Editing a minibinder against an OsmC-like protein from Eubacteriales

The target was an OsmC-like protein from Eubacteriales, or possibly one domain of it: MVPEETCIVAEGLMFRLDYYLRPRKQRDYEVEVIKTSMVGPQERAKFCLPTCSQEKAKEIVKILAKCSVTPACLDDVMCEVEVLYLS

The starting design was a 72-residue minibinder: SEAEREREEALLEARIAIAVAASRSGQSKEEAMREIEDVRERALEEVEEPTEEFREDVEILVEAGVERVRRQ

The predicted pose of the binder on its target:
């Protein structure tokens, strides 16, 4: 069986954002944000959520999508979020 | 409790929205700070029962976000 991954899409007028949540080592998750637009190269960024429950990780990804977090700001955003997944 | 969980989600959402506003390119400082000020209103509307503690937490986040932008 293929390992489960989650994909959420946020779509605007000029571009589309795809948010992936992929399991890694035990209880680690990787978040990837991919921005595809009509012009320019596809942008991508990844962030590792260490020791995080799947439920919490999915919640974080849903909120990232709701806020239209882009690859360019993912690191800054996750610096703000990191305290929550340590609890 | 479900009310507490709702407030925690709203605070996380507010924190992320502020970080996005502070990081957005092509936007003036005034526009970024206004966007951050708007986060307060949205967070308070999003929860059914905002406690005084919740209001204070939102204010702390908004004030920090505005100051972050002002220093840029």
């Amino acid at each position: 069986m293929v390992p489960e991954e989650t994909c959420i899409v946020a779509e605007g007028l000029m571009f589309r954002l795809d948010y992936y949540l992929r399991p890694r080592k035990q209880r680690d998750y990787e978040v990837e944000v991919i921005k595809t637009s009509m012009v320019g190269p596809q942008e991508r960024a990844k962030f590792c959520l260490p020791t995080c429950s799947q439920e919490k990780a999915k919640e974080i990804v849903k909120i990232l999508a709701k806020c239209s977090v882009t690859p360019a700001c993912l690191d800054d955003v996750m610096c703000e979020v990191e305290v929550l997944y340590l609890s | 409790s479900e009310a507490e969980r709702e407030r925690e989600e709203a605070l996380l959402e507010a924190r992320i929205a502020i970080a996005v506003a502070a990081s957005r390119s092509g936007q003036s400082k005034e526009e970024a700070m206004r966007e951050i000020e708007d986060v307060r209103e949205r967070a308070l509307e999003e929860v059914e029962e905002p406690t005084e503690e919740f209001r204070e937490d939102v204010e702390i986040l908004v004030e920090a976000g505005v100051e972050r932008v002002r220093r840029q």

The site on the target was mostly helical, with a hydrophobic patch that included Ile63, Cys67, Val77, Val81 and Leu84, and charges at Glu59, Lys66 and Glu80. All structures and outcomes described here were computed, not measured.

The starting binder met this surface mainly through helix 1. Its Leu12 and Ile16 lay on the hydrophobic patch, its Glu9 sat near target Glu59, and its Arg15 formed a salt bridge with target Glu80. Binder Glu13 paired with target Lys66, as did Glu46 from helix 2. Each candidate was made from the best design so far, called the template, and compared with it. Edited positions always belong to the binder.

The first candidate changed Leu12 to Tyr and Arg15 to Gln, both on helix 1. Predicted binding after these edits was far weaker. Leu12 had rested on target Ile63, Val81 and Leu84, and Arg15 had paired with target Glu80, but the variant could not be placed reliably on the target. A bulky ring may have fitted poorly where leucine sat, although the two edits were not separated.

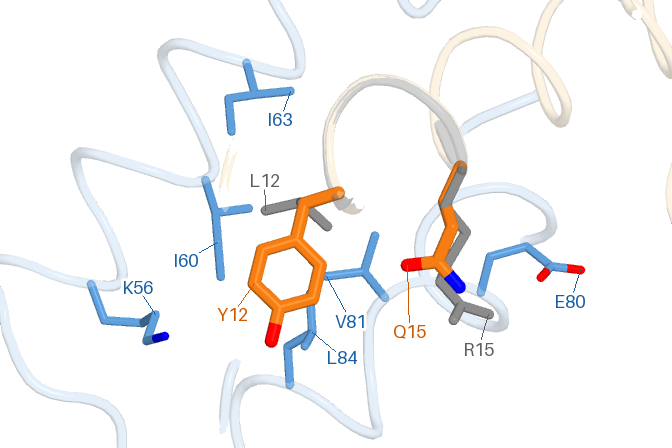
Leu12 to Tyr and Arg15 to Gln, overlaid on the template's pose near target Ile63, Glu80, Val81 and Leu84, with old side chains gray, new ones orange and target residues blue. The close-ups each come from a single predicted structure, whose polar contacts are dashed; the text goes by what most predictions agree on, which may be fewer bonds.

Glu45 to Ser, on helix 2, gave a variant predicted to bind as effectively as the template. Neither side chain had a lasting contact with the target, which probably explains why removing the charge mattered so little. The starting design remained the template.

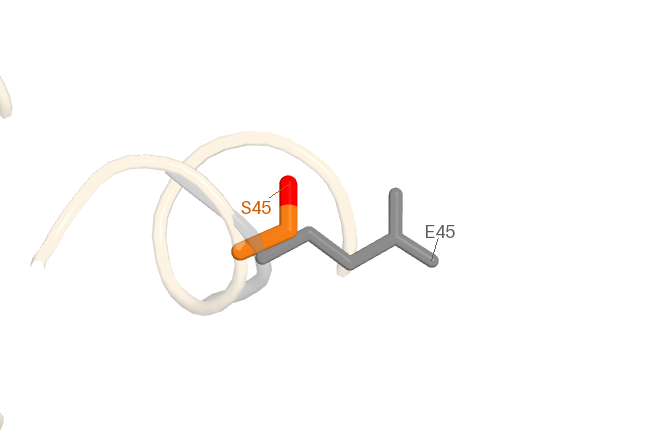
Glu45 to Ser, with no target residue near enough to be drawn.

The variant with Glu9 to Ser and Leu12 to Lys, set against the template, was a stronger predicted binder. Glu9 had pressed against target Glu59, putting like charges together, whereas the small, neutral serine stayed clear. Lys12 gave up leucine's contacts with target Ile63 and Val81 and lay along Leu84 and Tyr85. Binder Ile16 shifted from target Val77 to Leu84, and binder Val20 took up the Val77 contact. Relief of charge repulsion is a plausible cause, though neither edit was tested alone. This candidate became the template.

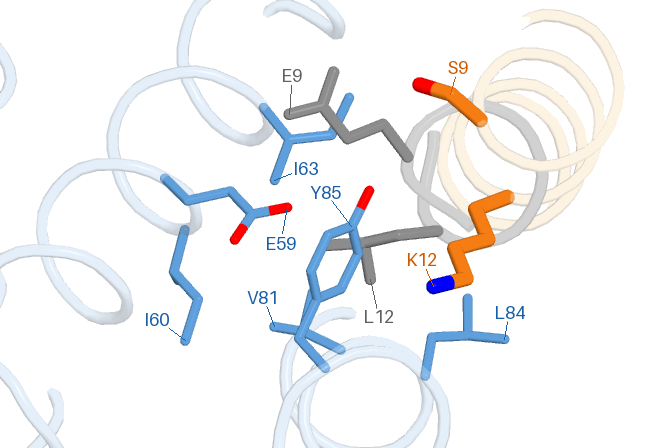
Glu9 to Ser and Leu12 to Lys, with target Glu59, Ile63, Val81, Leu84 and Tyr85.

Arg15 to Ile, together with Met33 to Phe on helix 2, led to a loss of predicted affinity. Isoleucine touched target Leu84, just as arginine did in this template, and position 33 had no stable target contact before or after. The contacts do not explain the loss, and the pair was dropped.

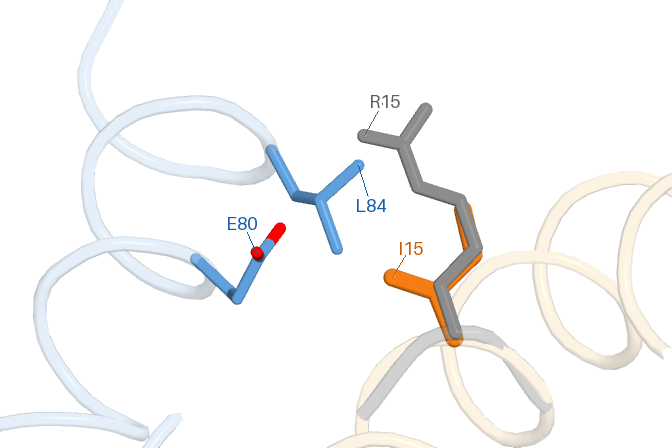
Arg15 to Ile, with target Glu80 and Leu84.

With Ser9 to Glu, Lys12 to Leu and Glu41 to Asp, modelled affinity appeared lower than the template's. Leu12 regained target Ile63 and Val81, but Glu9 was again beside target Glu59. Position 41, on helix 2, stayed off the interface. The candidate largely restored the starting interface, suggesting that leucine's hydrophobic contacts could not make up for the repulsion. The template kept Ser9 and Lys12.

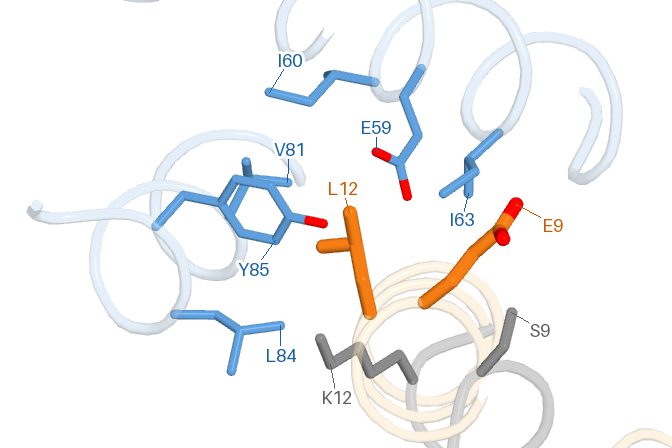
Ser9 to Glu and Lys12 to Leu, with target Glu59, Ile63, Val81, Leu84 and Tyr85.

Computed binding after Ala17 to Val and Glu46 to Tyr was about the same. On helix 1, valine settled against target Cys67, which alanine had only grazed, while Tyr46 lost the salt bridge to target Lys66. A small gain may have offset a small loss, or neither may have mattered much. The edits were not kept.

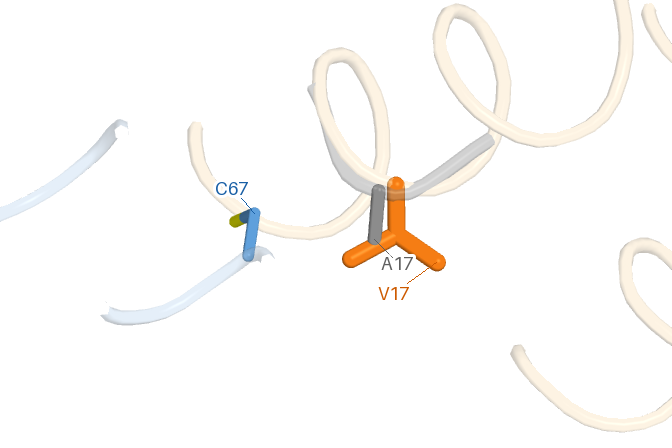
Ala17 to Val, with target Cys67.

Arg24 to Thr, in a binder loop, made the template into a stronger predicted binder. Arginine had only brushed target Ser68 and Thr70, and threonine made no persistent contact. The gain belongs to this single edit, but the contacts offer no clear reason for it. Thr24 was carried forward in the new template.

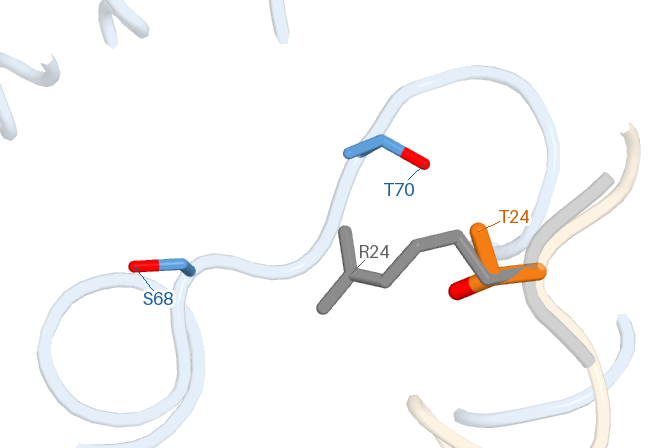
Arg24 to Thr, with target Ser68 and Thr70.

The Arg15 to Thr variant, set against that template, was predicted to be a roughly equivalent binder. Threonine kept the contact with target Leu84 but gave up the salt bridge that arginine made with target Glu80, so that charge pair seemed dispensable. The template retained Arg15.

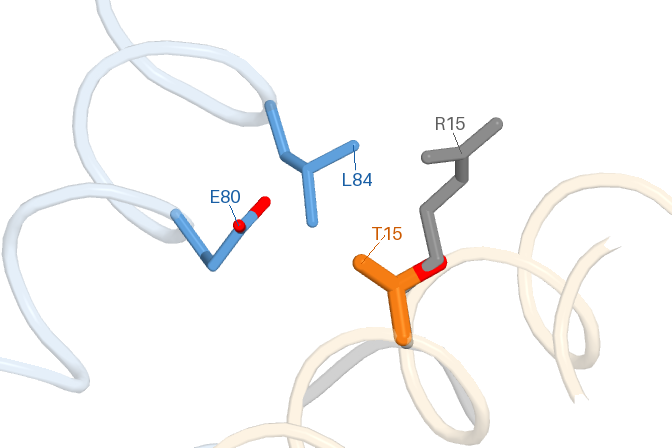
Arg15 to Thr, with target Glu80 and Leu84.

Combining Lys12 to Arg, Glu13 to Arg and Glu46 to Asn brought a large loss of predicted affinity. No dependable binding arrangement emerged. In the template, both glutamates had paired with target Lys66, and Glu13 had also leaned on target Ile63. Removing those acids and placing a positive charge by the lysine probably hurt, though Arg12 may have contributed.

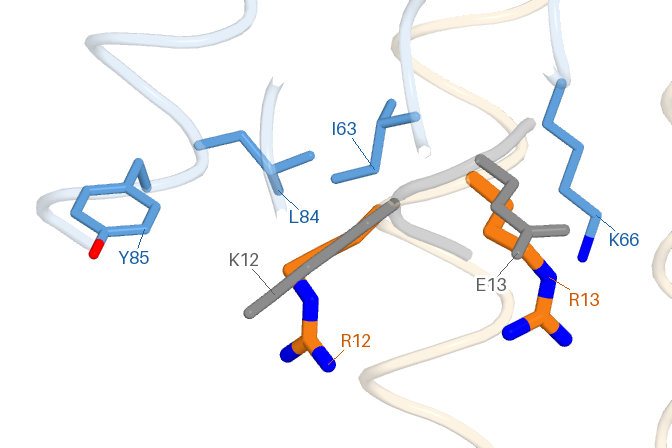
Lys12 to Arg and Glu13 to Arg, with target Ile63, Lys66, Leu84 and Tyr85.

For Ala19 to Val with Val20 to His, both on helix 1, computed affinity appeared far lower than the template's. Val19 reached target Val77 and Glu80, where alanine had made only a glancing contact with Val77. His20 kept valine's contacts with target Val69, Cys73 and Val77 and added hydrogen bonds to the backbone of Ser68 and Thr70. The added contacts do not account for the loss, which might reflect crowding or the cost of burying a polar ring.

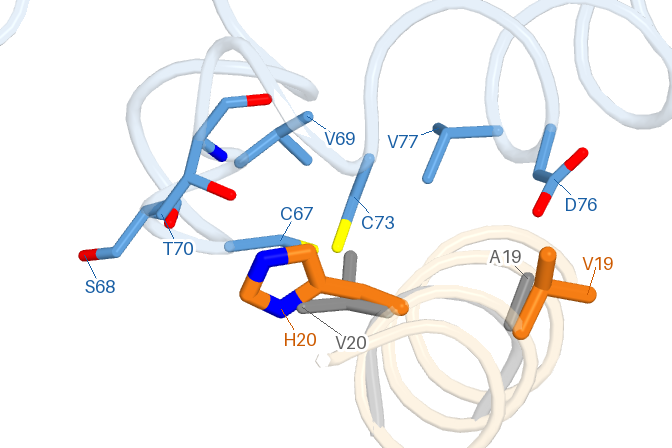
Ala19 to Val and Val20 to His, with target Ser68, Val69, Thr70, Cys73 and Val77.

Binding after Lys12 to Arg and Ile16 to Tyr was predicted to be far weaker. Ile16 had occupied the middle of the patch, against target Ile63, Cys67, Val81 and Leu84, and the variant had no well-defined position on the target. Tyrosine's size and hydroxyl may suit that spot poorly, but its effect cannot be separated from that of Arg12.

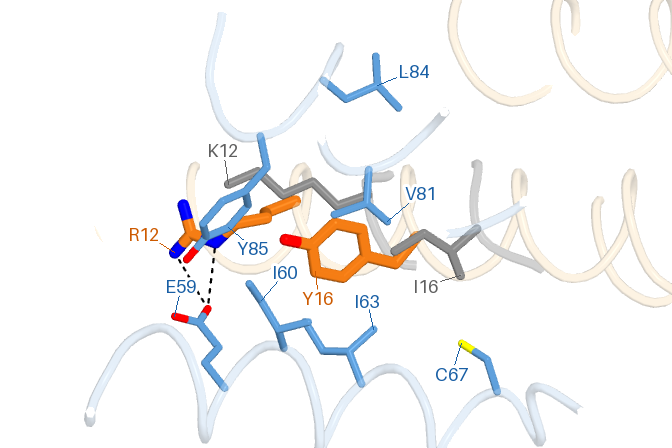
Lys12 to Arg and Ile16 to Tyr, with target Ile63, Cys67, Val81, Leu84 and Tyr85.

A candidate carrying Lys12 to Ala, Ala19 to Lys and Glu46 to Gln was modelled as a weaker binder than the template. Ala12 still touched target Leu84 and Tyr85, and Lys19 stretched over target Asp76, Val77 and Glu80 without forming a salt bridge. Gln46 lost the charge pairing with target Lys66, as did binder Arg15 with target Glu80, and binder Glu13 and Ile16 came away from target Ile63. Those losses together may have outweighed the new packing.

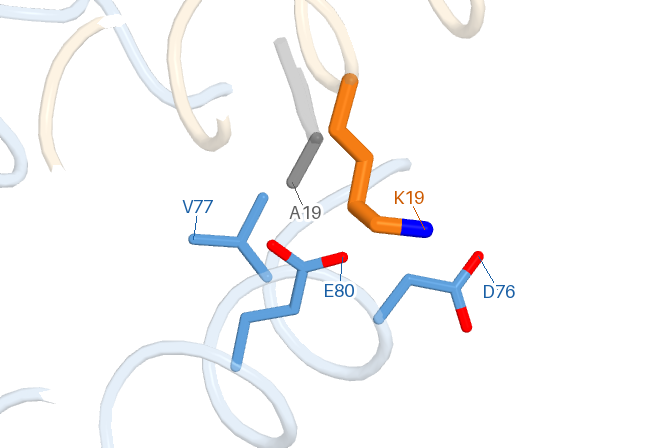
Ala19 to Lys, with target Asp76, Val77 and Glu80.

The variant with Lys12 to Arg and Arg15 to Val, compared with the template, was a far weaker predicted binder. The old side chains had between them engaged target Glu80, Leu84 and Tyr85, while the new complex was too uncertain to read contacts from. Arg12 had now appeared repeatedly in such candidates, which cast suspicion on it, although it always came with other edits.

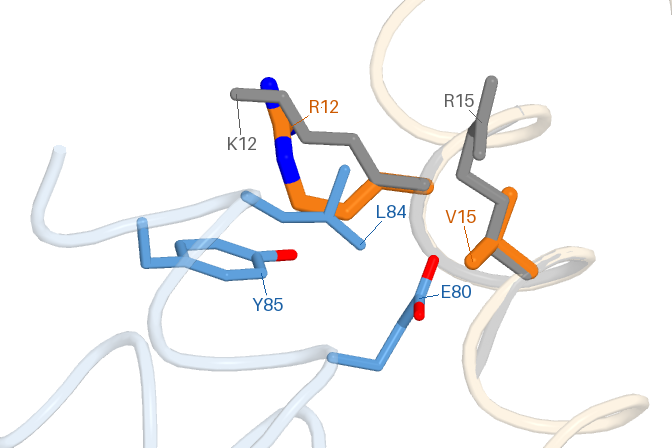
Lys12 to Arg and Arg15 to Val, overlaid on the template's pose near target Glu80, Leu84 and Tyr85.

Arg15 to Leu alone produced a large drop in predicted affinity. Arginine had engaged target Glu80 and Leu84, and the leucine variant could not be positioned with any certainty. The missing salt bridge is not a sufficient explanation, since threonine had lost it at no evident cost. Side-chain shape may matter here, but the cause remained unclear.

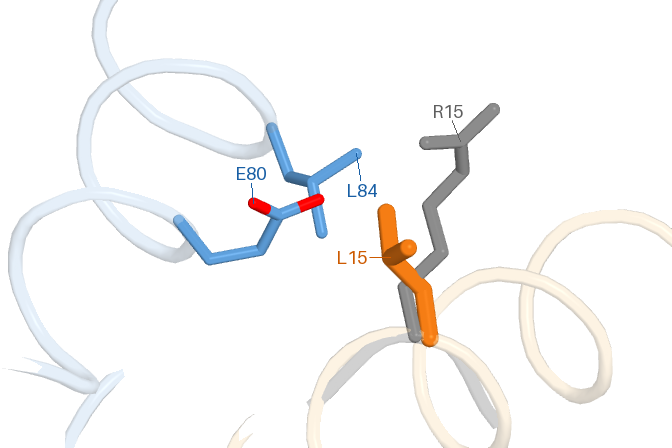
Arg15 to Leu, overlaid on the template's pose near target Glu80 and Leu84.

The Glu13 to Asp variant's modelled affinity appeared far lower than the template's. Aspartate preserved the salt bridge with target Lys66 but, being one methylene shorter, no longer lay against target Ile63. Binder Val20 also lost touch with target Val77. This suggests that position 13 needed glutamate's length and that charge alone was not enough.

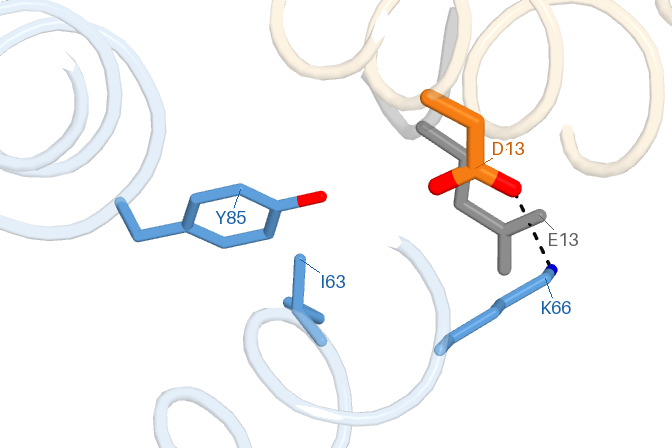
Glu13 to Asp, with target Ile63, Lys66 and Tyr85.

Expected binding after Ile16 to Tyr and Val20 to Gln was far weaker. Tyr16 stayed on the hydrophobic patch, gaining target Leu64 and Val77 and losing Leu84. Gln20 hydrogen bonded to the backbone of target Ser68 but left Val77. Salt bridges also shifted, with binder Lys12 reaching target Glu59 and binder Arg68 replacing Arg15 at target Glu80. Both edits put larger, more polar groups on a nonpolar surface, which may have cost more than the new contacts returned.

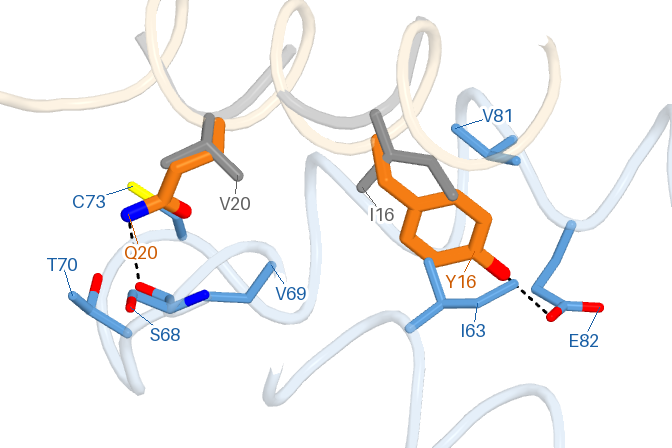
Ile16 to Tyr and Val20 to Gln, with target Ile63, Ser68, Val69, Cys73 and Val81.

As a variant of the template, Ala19 to Tyr with Glu46 to Met was predicted to be a far weaker binder. Tyr19 lay on target Asp76 and Val77, while Met46 scarcely reached target Lys66 and could not pair with its charge. Binder Ile16 lost target Ile63, and binder Val20 lost target Val77. Since Glu46 had been replaced earlier with little net effect, the ring at position 19 is the likelier cause, perhaps by propping helix 1 away from the patch.

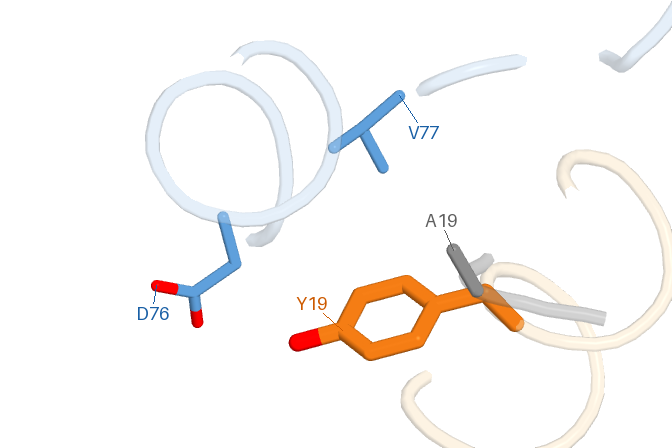
Ala19 to Tyr, with target Asp76 and Val77.

The next candidate combined Lys12 to Leu, Arg15 to Ile and, on helix 3, Asp57 to Lys. Set against the template, unchanged since Thr24 was added, it was a stronger predicted binder. Where lysine had lain along target Leu84 and Tyr85, Leu12 nestled among Glu59, Ile60, Ile63, Val81 and Tyr85. Ile15 traded arginine's salt bridge for packing across target Glu80, Val81, Leu84 and Tyr85. Binder Ser9 gained a hydrogen bond to target Glu59, binder Ile16 moved onto target Leu64 and Val77, and position 57 remained off the interface.

Leu12 and Ile15 had each appeared in an earlier losing candidate. Here they sat together, about a helical turn apart and without Glu9, and may have formed a continuous hydrophobic ridge, although no single edit can be credited. This candidate became the template.

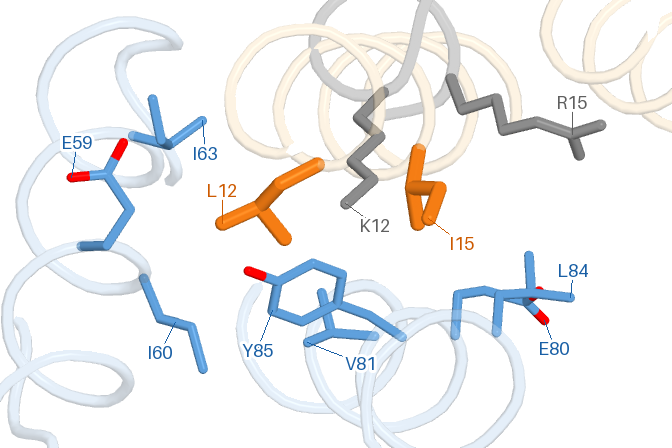
Lys12 to Leu and Arg15 to Ile, with target Glu59, Ile60, Ile63, Glu80, Val81, Leu84 and Tyr85.

Leu12 to Tyr with Ile15 to Thr resulted in a large loss of predicted affinity. Tyr12 touched target Val81, Leu84 and Tyr85 but gave up Glu59, Ile60 and Ile63, and the smaller Thr15 retained only target Glu80 and Leu84. A new salt bridge from binder Glu8 to target Lys56 apparently did not compensate for the thinner packing. Neither edit was kept.

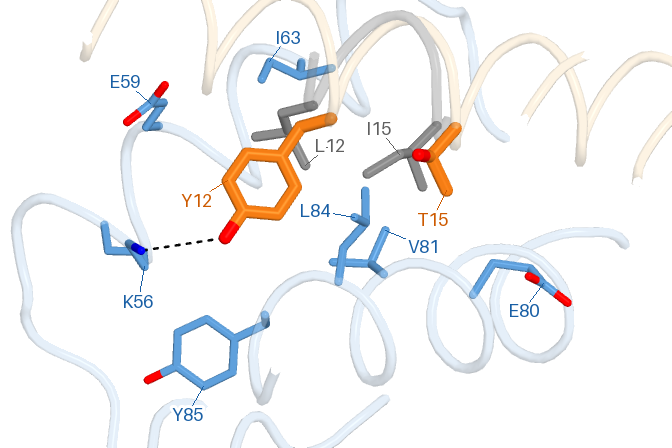
Leu12 to Tyr and Ile15 to Thr, with target Lys56, Glu59, Ile63, Glu80, Val81, Leu84 and Tyr85.

The best design overall differed from the start by Glu9 to Ser, Arg15 to Ile, Arg24 to Thr and Asp57 to Lys. It had a confidently modelled interface and was predicted to bind far better than the starting design.

Its sequence was: SEAERERESALLEAIIAIAVAASTSGQSKEEAMREIEDVRERALEEVEEPTEEFREKVEILVEAGVERVRRQ

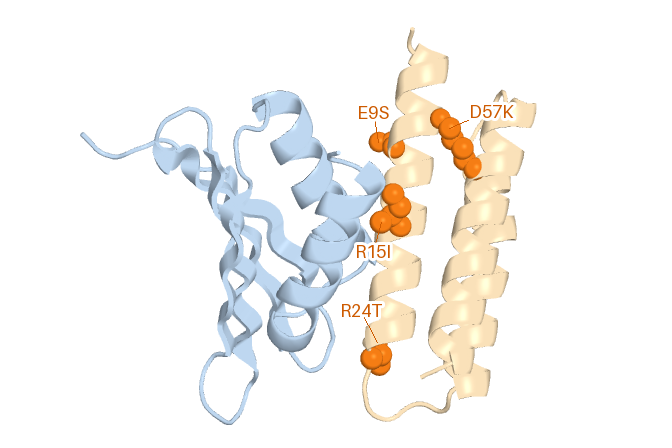
The whole final complex, with the target pale blue, the binder pale orange and the side chains that differ from the start shown as orange spheres.

Against this target, the predictions favored a helix carrying aliphatic side chains at binder positions 12, 15 and 16. Leu12, Ile15 and Ile16 together covered the patch around target Ile63, Val77, Val81 and Tyr85. Position 15 depended on context: alongside Lys12, threonine was tolerated and leucine was strongly disfavored, while isoleucine featured in a gain only alongside Leu12. Around that core, the predictions favored a small, neutral serine at position 9 facing target Glu59, and a glutamate at 13 long enough to reach both target Ile63 and Lys66. They also favored keeping compact Ala19 and Val20, and threonine over arginine at loop position 24. Binder Glu46 and Arg68 supplied further salt bridges to target Lys66 and Glu80, respectively.

The predictions argued against shortening Glu13. On the less certain evidence of combined edits, they also argued against an acid at position 9, tyrosine or arginine at 12, a positive charge at 13, tyrosine at 16, and larger or more polar side chains at 19 and 20, even where those added contacts or hydrogen bonds.